The target, a bacterial kinase: MQLLLFCGVQASGKSSYYKAHFADTHIRLNLDMLRTRHREALLFHACLQAKQPCVIDNTNPTAAARAKYLEPARTAHFQSIAYYFETPLADALARNATRSGKTRIPERGIIATYKQLEPPTLAEGFAAIYRVRLDPQHGYLTEKIDEI

The starting design, an 88-residue minibinder: NNISKDEFLDLFKKALTVYRDNGGDIELFNDEVYNLAKKYLKKEDDIDDLIDILSEAFEGDNGEPLKEQMKKLGFSEEEIEKILKLIQ

Backbone model:
């Protein structure tokens, strides 16, 4: 059973990547949609109990933030895989500027998240780490990152 | 609910500051407001309700649940109007 843990700033393409690759196979857990950590935790633990593949589609910027998903997933015998959205800050800001309504946020929030980013490492307990980049010509480019 | 009128006003003003400082980032807003709220509220469902009420009001989506909560706590209509102007 897989837990996919996305990591990246807001507007880095995480939700679009989910829709393109995982919408038919993995339940999406996203705090913008769920609004509260308590609801997220209830649904996340339900996925673990049901052996339901899921994606944590949040910013997850630090190892500490990621650890709260990784520890229960390890106990439940899920394979955890990181998807690191390495979108340049300028590109994320430009993508955010084209958004409307509730999905658009002030730029300082994206900048604050960017400054906190700690790239995922295999030492955190991931079975694999993928880097995701947006290429204007080819869409999303996904590469497996070698061991630290 | 065990929160007083004065405690709610204190929490509201702090939560609004958190919201503005974090640029509407729900992950940071949730974490900081949760820590503020648990000083006054013990049940997770009550904290969820508070976060929902404040988020909808601060995002400009729906201020009516916030108004209803303030009325239950004994705020006057004049007090509620002043508080809602802080959001704008």
């Amino acid at each position: 059973m897989q837990l996919l843990l996305f990591c990246g700033v807001q507007a880095s393409g995480k939700s679009s990547y989910y829709k393109a690759h995982f919408a038919d196979t993995h339940i999406r857990l996203n705090l913008d949609m769920l609004r509260t950590r308590h609801r997220e935790a209830l649904l996340f633990h339900a996925c673990l109990q049901a052996k339901q593949p899921c994606v944590i589609d949040n910013t997850n910027p630090t190892a500490a933030a990621r650890a709260k998903y990784l520890e229960p997933a390890r106990t439940a015998h899920f394979q955890s895989i990181a998807y690191y959205f390495e979108t340049p800050l300028a590109d994320a800001l430009a993508r955010n500027a084209t958004r409307s309504g509730k999905t658009r946020i002030p730029e300082r929030g994206i900048i604050a998240t960017y400054k906190q980013l700690e790239p995922p490492t295999l030492a955190e307990g991931f079975a694999a780490i993928y880097r995701v980049r947006l290429d204007p010509q080819h869409g999303y480019l996904t590469e497996k990152i070698d061991e630290i | 609910n065990n929160i007083s009128k004065d405690e709610f006003l204190d929490l509201f003003k702090k939560a609004l500051t958190v919201y503005r400082d974090n640029g509407g980032d729900i992950e940071l807003f949730n974490d900081e407001v949760y820590n503020l709220a648990k000083k006054y509220l013990k049940k997770e469902d009550d904290i969820d309700d508070l976060i929902d009420i404040l988020s909808e009001a601060f995002e400009g989506d729906n201020g009516e649940p916030l108004k209803e909560q303030m009325k239950k706590l004994g705020f006057s209509e004049e007090e509620i109007e002043k508080i809602l102007k802080l959001i704008q």

The site centered on a basic stretch of the target, where Arg35, Arg37 and Arg39 alternated with Thr36 and His38. The binder met these arginines with Glu27 and Asp31 from helix 2 and Asp52 and Glu56 from helix 3. Nearby, target Leu31 offered a nonpolar surface, and the loop carrying target Thr59 offered hydrogen bonds. All structures and binding effects described here were predicted by computation, and none was measured.

## Mutant 1

Given p.Asp21Glu, p.Asp25Arg and p.Asp52Glu, the binder was predicted to bind less well. Binder Asp21 had grazed target Arg108, Asp25 had hydrogen-bonded to target Gln10, and Asp52 had formed salt bridges with target Arg35 and Arg39. The mutant could not be placed reliably, and no single mutation could be blamed. The starting design remained the parent sequence, the background for further mutations until one improved on it.

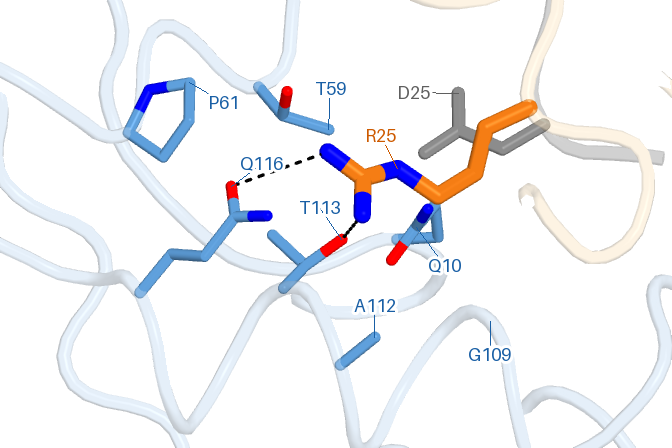
The p.Asp25Arg site, with the old side chain gray, the new one orange and target residues, including Gln10 and Thr113, blue. Each close-up shows one of several predicted models, with close polar atoms joined by dashes; the discussion ignores those that don't recur across predictions.

## Mutant 2

For p.Gly23Pro, p.Glu44Asp and p.Asp48Ser, the computed verdict was favorable. In the loop after binder helix 1, Pro23 rested against target Pro106, which glycine had only brushed. In helix 3, Asp44 still touched target His38, while Ser48 kept the hydrogen bond to target Thr36 and ceded the one with His38 to binder Asp45. Proline may have stiffened the loop, although its contribution was not isolated. All three mutations entered the parent sequence.

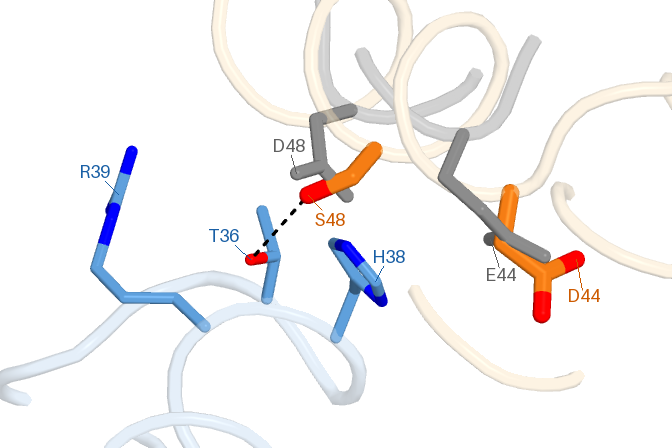
The p.Asp48Ser and p.Glu44Asp sites beside target Thr36, His38 and Arg39.

## Mutant 3

After p.Glu27Ala, predicted binding was far worse than that of the parent sequence. Binder Glu27 had lain against target Leu31, Asn58 and Thr59, hydrogen-bonding to both the side chain and backbone of Thr59. A methyl group cannot make those bonds, which probably explains why no dependable binding arrangement emerged.

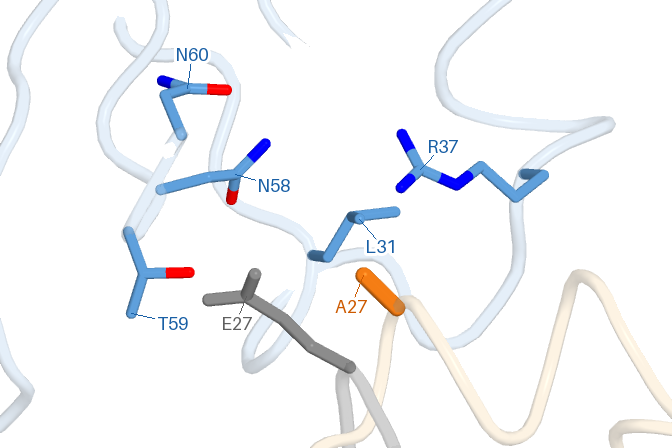
The p.Glu27Ala site among target Leu31, Arg37, Asn58 and Thr59.

## Mutant 4

There was reason to expect that p.Ile26Thr weakened binding. In helix 2, threonine preserved the contacts with target Leu31, Asp32 and Arg35 and even added a hydrogen bond to Asp32. That bond apparently did not repay the loss of nonpolar surface beside Leu31.

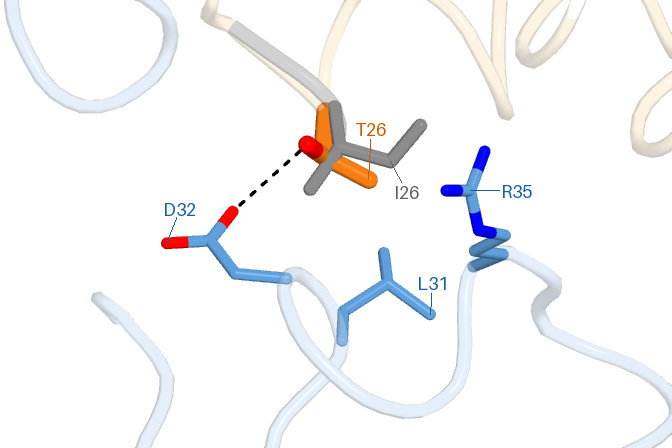
The p.Ile26Thr site facing target Leu31, Asp32 and Arg35.

## Mutant 5

With p.Asp25Asn, predicted affinity rose. This loop position made little direct contact, skimming target Gln10 and Ile105 before and target Thr113 afterward. Elsewhere, binder Arg20 and Pro23 engaged target Arg108 and binder Ser55 bonded to target Arg35, although binder Glu27 and Glu56 lost salt bridges. Removing the charge may have let the loop settle more favorably. Asn25 joined the parent sequence.

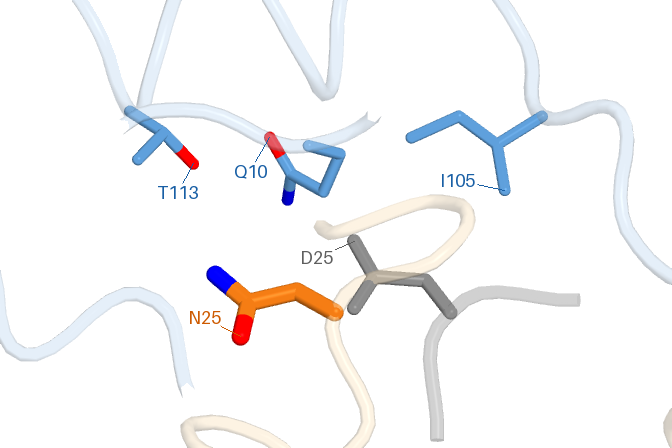
The p.Asp25Asn site near target Gln10, Ile105 and Thr113.

## Mutant 6

A binder carrying p.Asp21Glu, p.Asn30Gln and p.Ser55Gly was expected to bind much more weakly. Gln30 reproduced the contacts of asparagine, but Glu21 lost a backbone hydrogen bond to target Arg108, and Gly55 lost the bond to target Arg35. Glycine may also have loosened helix 3. These effects could not be separated.

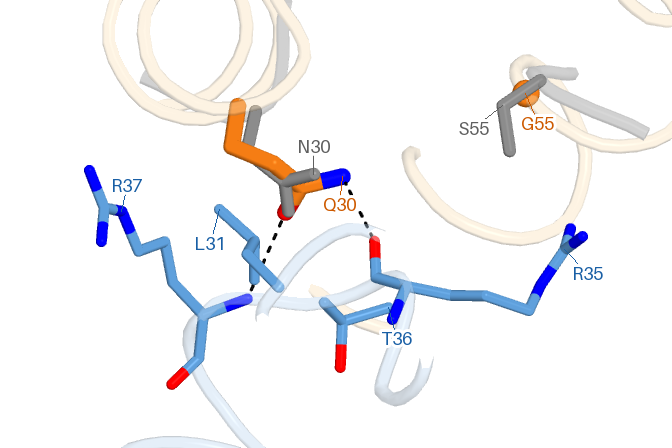
The p.Asn30Gln and p.Ser55Gly sites with target Leu31, Arg35, Thr36 and Arg37.

## Mutant 7

For p.Pro23Gly, p.Ser48Asp and p.Leu86Glu, the modelled verdict was unfavorable. Gly23 gave up the packing against target Pro106 and Arg108. Asp48 regained its hydrogen bond to target His38 as binder Asp45 lost its own, and position 86, in helix 5, made no lasting contact in either form. The result was consistent with a benefit from Pro23 or Ser48, though Glu86 might have disturbed the fold.

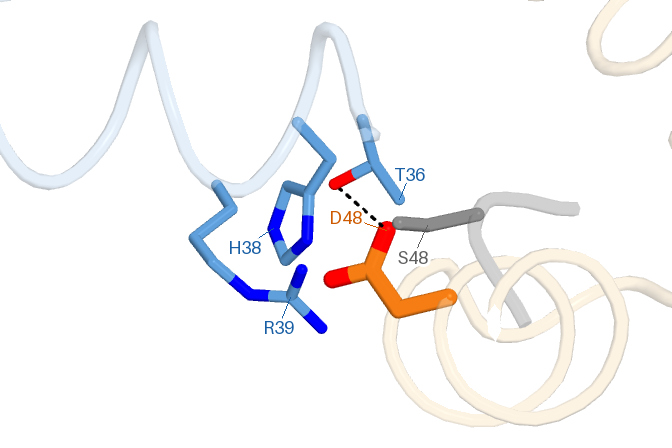
The p.Ser48Asp site beside target Thr36, His38 and Arg39.

## Mutant 8

After p.Asp52Glu, computed binding was on par with that of the parent sequence. Aspartate had paired with target Arg35 and Arg39, whereas the longer glutamate paired with Arg39 and leaned on Arg35. Either acid seemed to suit this basic patch, and Asp52 was retained.

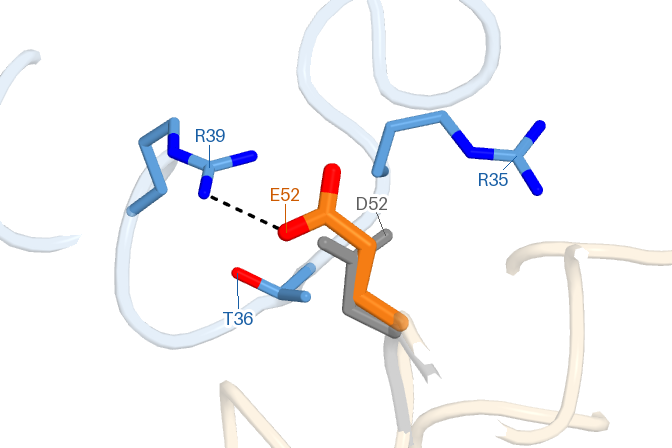
The p.Asp52Glu site facing target Arg35, Thr36 and Arg39.

## Mutant 9

The mutation p.Ile26Gly was expected to make binding weaker. Isoleucine had fitted against target Leu31 and Asp32, but glycine scarcely reached Leu31. Together with the threonine result, this suggested that the position needed nonpolar bulk.

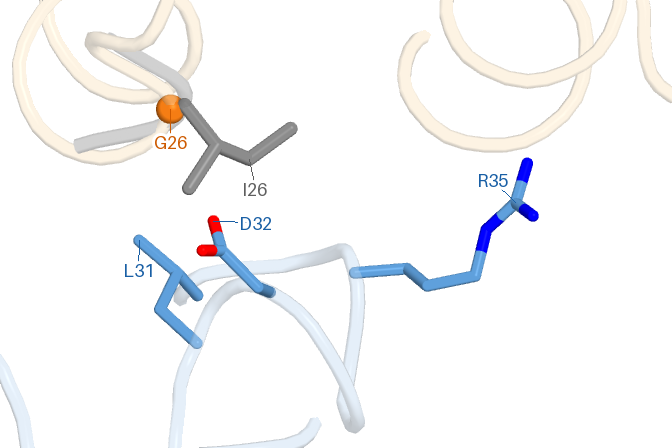
The p.Ile26Gly site with target Leu31, Asp32 and Arg35.

## Mutant 10

With p.Asp61Glu, predicted affinity stayed about level. The extra methylene let this binder loop residue lie against target Lys102, which aspartate had hardly touched, while binder Asp21 lost its backbone bond to target Arg108. The exchange brought no evident benefit, and Asp61 stayed.

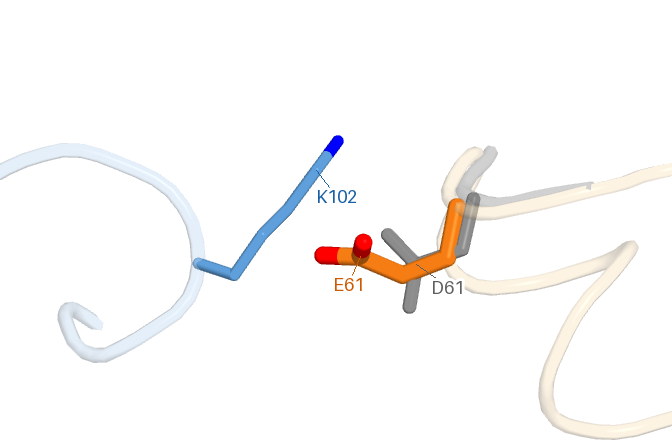
The p.Asp61Glu site beside target Lys102.

## Mutant 11

Given p.Ile51Tyr, the binder was predicted to bind far less well. In helix 3, tyrosine pressed against target Arg35 and Thr36, where isoleucine had made only light contact, and the salt bridge to Arg35 from binder Glu59 gave way to one from Glu56. The ring may have crowded the center of the site, so that added contact came at the expense of fit.

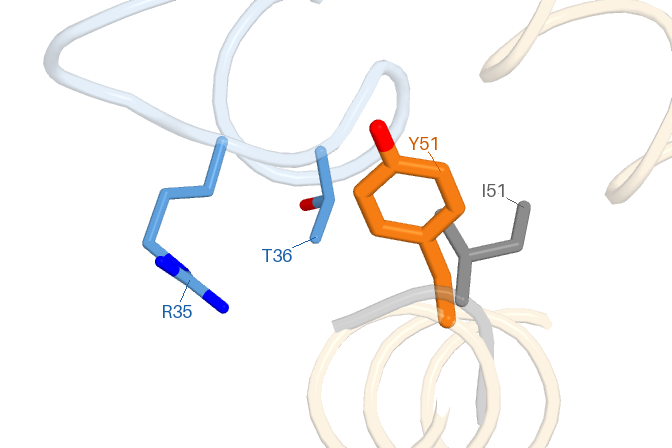
The p.Ile51Tyr site with target Arg35 and Thr36.

## Mutant 12

For p.Asp31Glu, the computed verdict was strongly unfavorable. The helix 2 aspartate had formed a salt bridge with target Arg37, but glutamate turned to target Lys68. Binder Glu27 picked up Arg37, yet binder Asp21, Asn30 and Glu59 each lost a contact. Since the charge was unchanged, side-chain length probably mattered here.

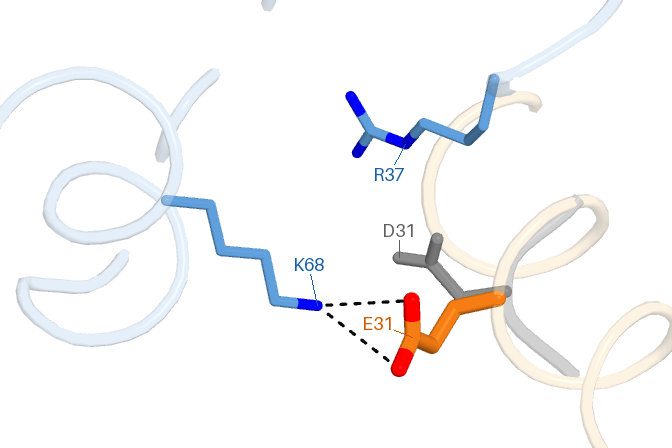
The p.Asp31Glu site near target Arg37 and Lys68.

## Mutant 13

After p.Glu27Asp, modelled binding fell far below that of the parent sequence. The shorter acid still touched target Leu31 and paired with target Arg37, but it lost target Asn58 and both hydrogen bonds to target Thr59. A salt bridge was apparently no substitute for reaching that loop.

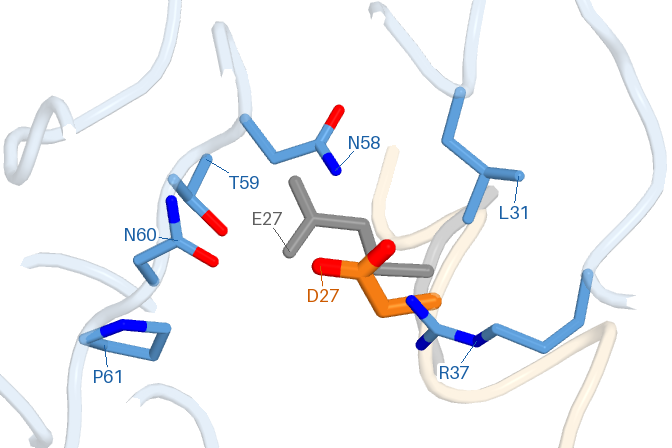
The p.Glu27Asp site among target Leu31, Arg37, Asn58 and Thr59.

## Mutant 14

There was reason to expect that p.Ile26Ser, p.Glu27Ser and p.Asp45Thr together weakened binding greatly. Ser26 hydrogen-bonded to target Asp32 and Ser27 to target Arg37, but the bonds to target Thr59 disappeared. Thr45 touched target His38 without the hydrogen bond that aspartate had made. Earlier mutants made the loss of Glu27 a plausible cause, although all three mutations could have contributed.

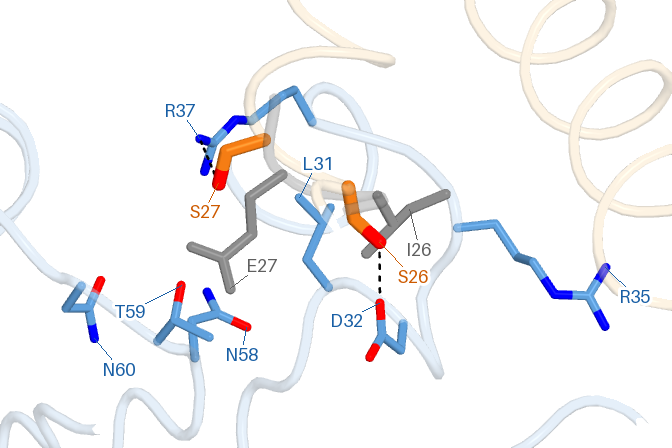
The p.Glu27Ser and p.Ile26Ser sites with target Leu31, Asp32, Arg37 and Thr59.

## Mutant 15

With p.Glu56Lys, predicted affinity went up. The helix 3 glutamate had only grazed target Arg35 in the parent sequence, whereas lysine lay against it, and the backbone of binder Gly24 gained a hydrogen bond to target Gln10. That bond had also appeared in poorer mutants, and like charges normally repel, so the contacts did not fully explain the gain. Packing by the lysine methylenes may have helped. Lys56 was carried into the parent sequence.

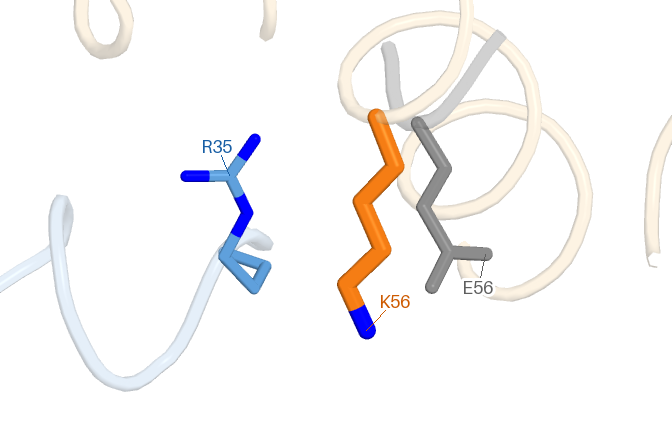
The p.Glu56Lys site beside target Arg35.

## Mutant 16

A binder given p.Pro23Asn, p.Ile26Glu and p.Asp52Glu was expected to bind much more poorly. No trustworthy complex was obtained, so the new contacts were unknown. The mutations removed the ring that had met target Pro106 and Arg108 and put an acid where isoleucine had faced target Leu31 and Asp32. Lost packing and repulsion from Asp32 were both possible causes.

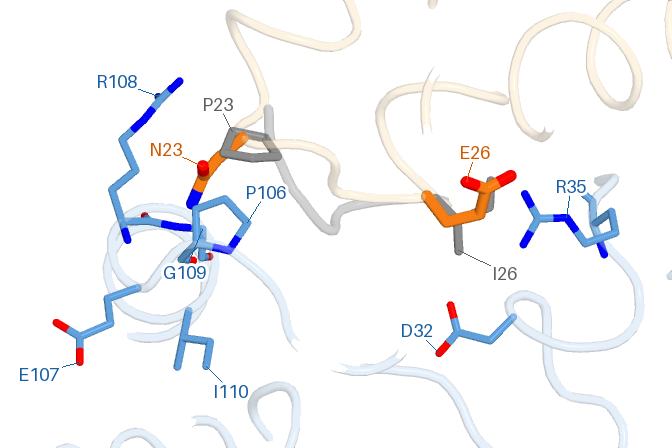
The p.Pro23Asn and p.Ile26Glu sites, overlaid on the pose of the parent sequence, with target Asp32, Arg35, Pro106 and Arg108.

## Mutant 17

For p.Asp52Glu alone, now alongside binder Lys56, the predicted verdict was neutral. Glutamate again kept the salt bridge to target Arg39 and merely touched target Arg35, and Asp52 was again retained. This tolerance suggested that the accompanying mutations were behind the declines in mutants 1 and 16.

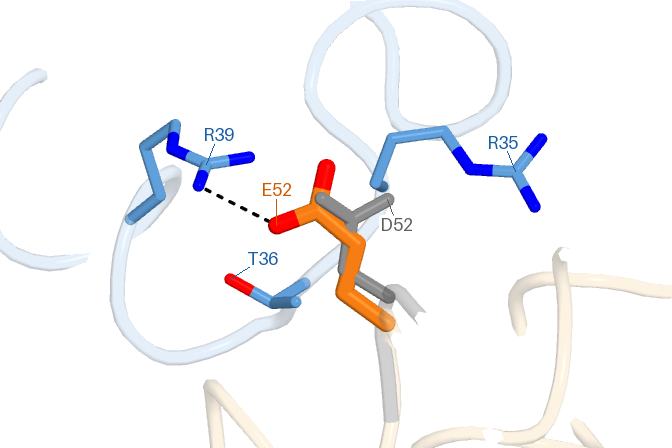
The p.Asp52Glu site with target Arg35, Thr36 and Arg39.

## Mutant 18

After p.Glu27Thr, computed binding was far weaker than that of the parent sequence. Threonine maintained contact with target Leu31 and Arg37 but lost target Asn58 and the hydrogen bonds to target Thr59 and the Asn60 backbone. Like alanine, aspartate and serine, it was presumably too short to span the gap.

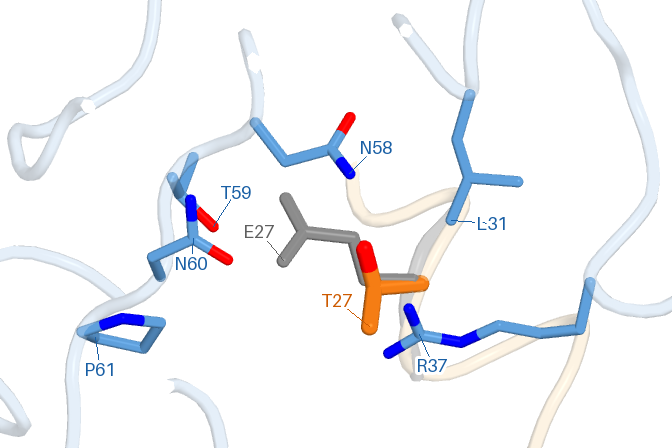
The p.Glu27Thr site among target Leu31, Arg37, Thr59 and Asn60.

## The resulting design

The best design was mutant 15, which carried p.Gly23Pro, p.Asp25Asn, p.Glu44Asp, p.Asp48Ser and p.Glu56Lys. It was predicted to bind far better than the starting design, and its interface was modelled with confidence.

Its sequence: NNISKDEFLDLFKKALTVYRDNPGNIELFNDEVYNLAKKYLKKDDDISDLIDILSKAFEGDNGEPLKEQMKKLGFSEEEIEKILKLIQ

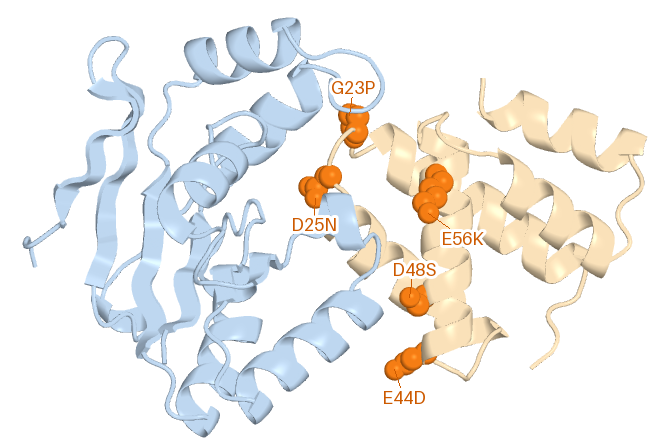
The whole final complex, with the target pale blue, the binder pale orange and the side chains that differ from the start as orange spheres.

Against this target, the predictions favored three closely fitted side chains on binder helix 2: a glutamate at 27 long enough to bond with target Thr59 and Asn60, a short acid at 31 for target Arg37, and a nonpolar isoleucine at 26 against target Leu31. In the preceding loop, they favored neutral Asn25 and also Pro23, although the proline was only tested alongside other mutations.

On helix 3, they favored isoleucine over tyrosine at 51, either acid at 52 for target Arg39, and lysine over glutamate at 56. Small polar residues at 44, 45, 48 and 55 accompanied the best predicted binding, but their separate contributions were unresolved. The changes to avoid were shortening Glu27, lengthening Asp31, making Ile26 small or polar, and placing a bulky ring at 51. Even at this basic site, reach and fit appeared to count for more than the binder's total negative charge.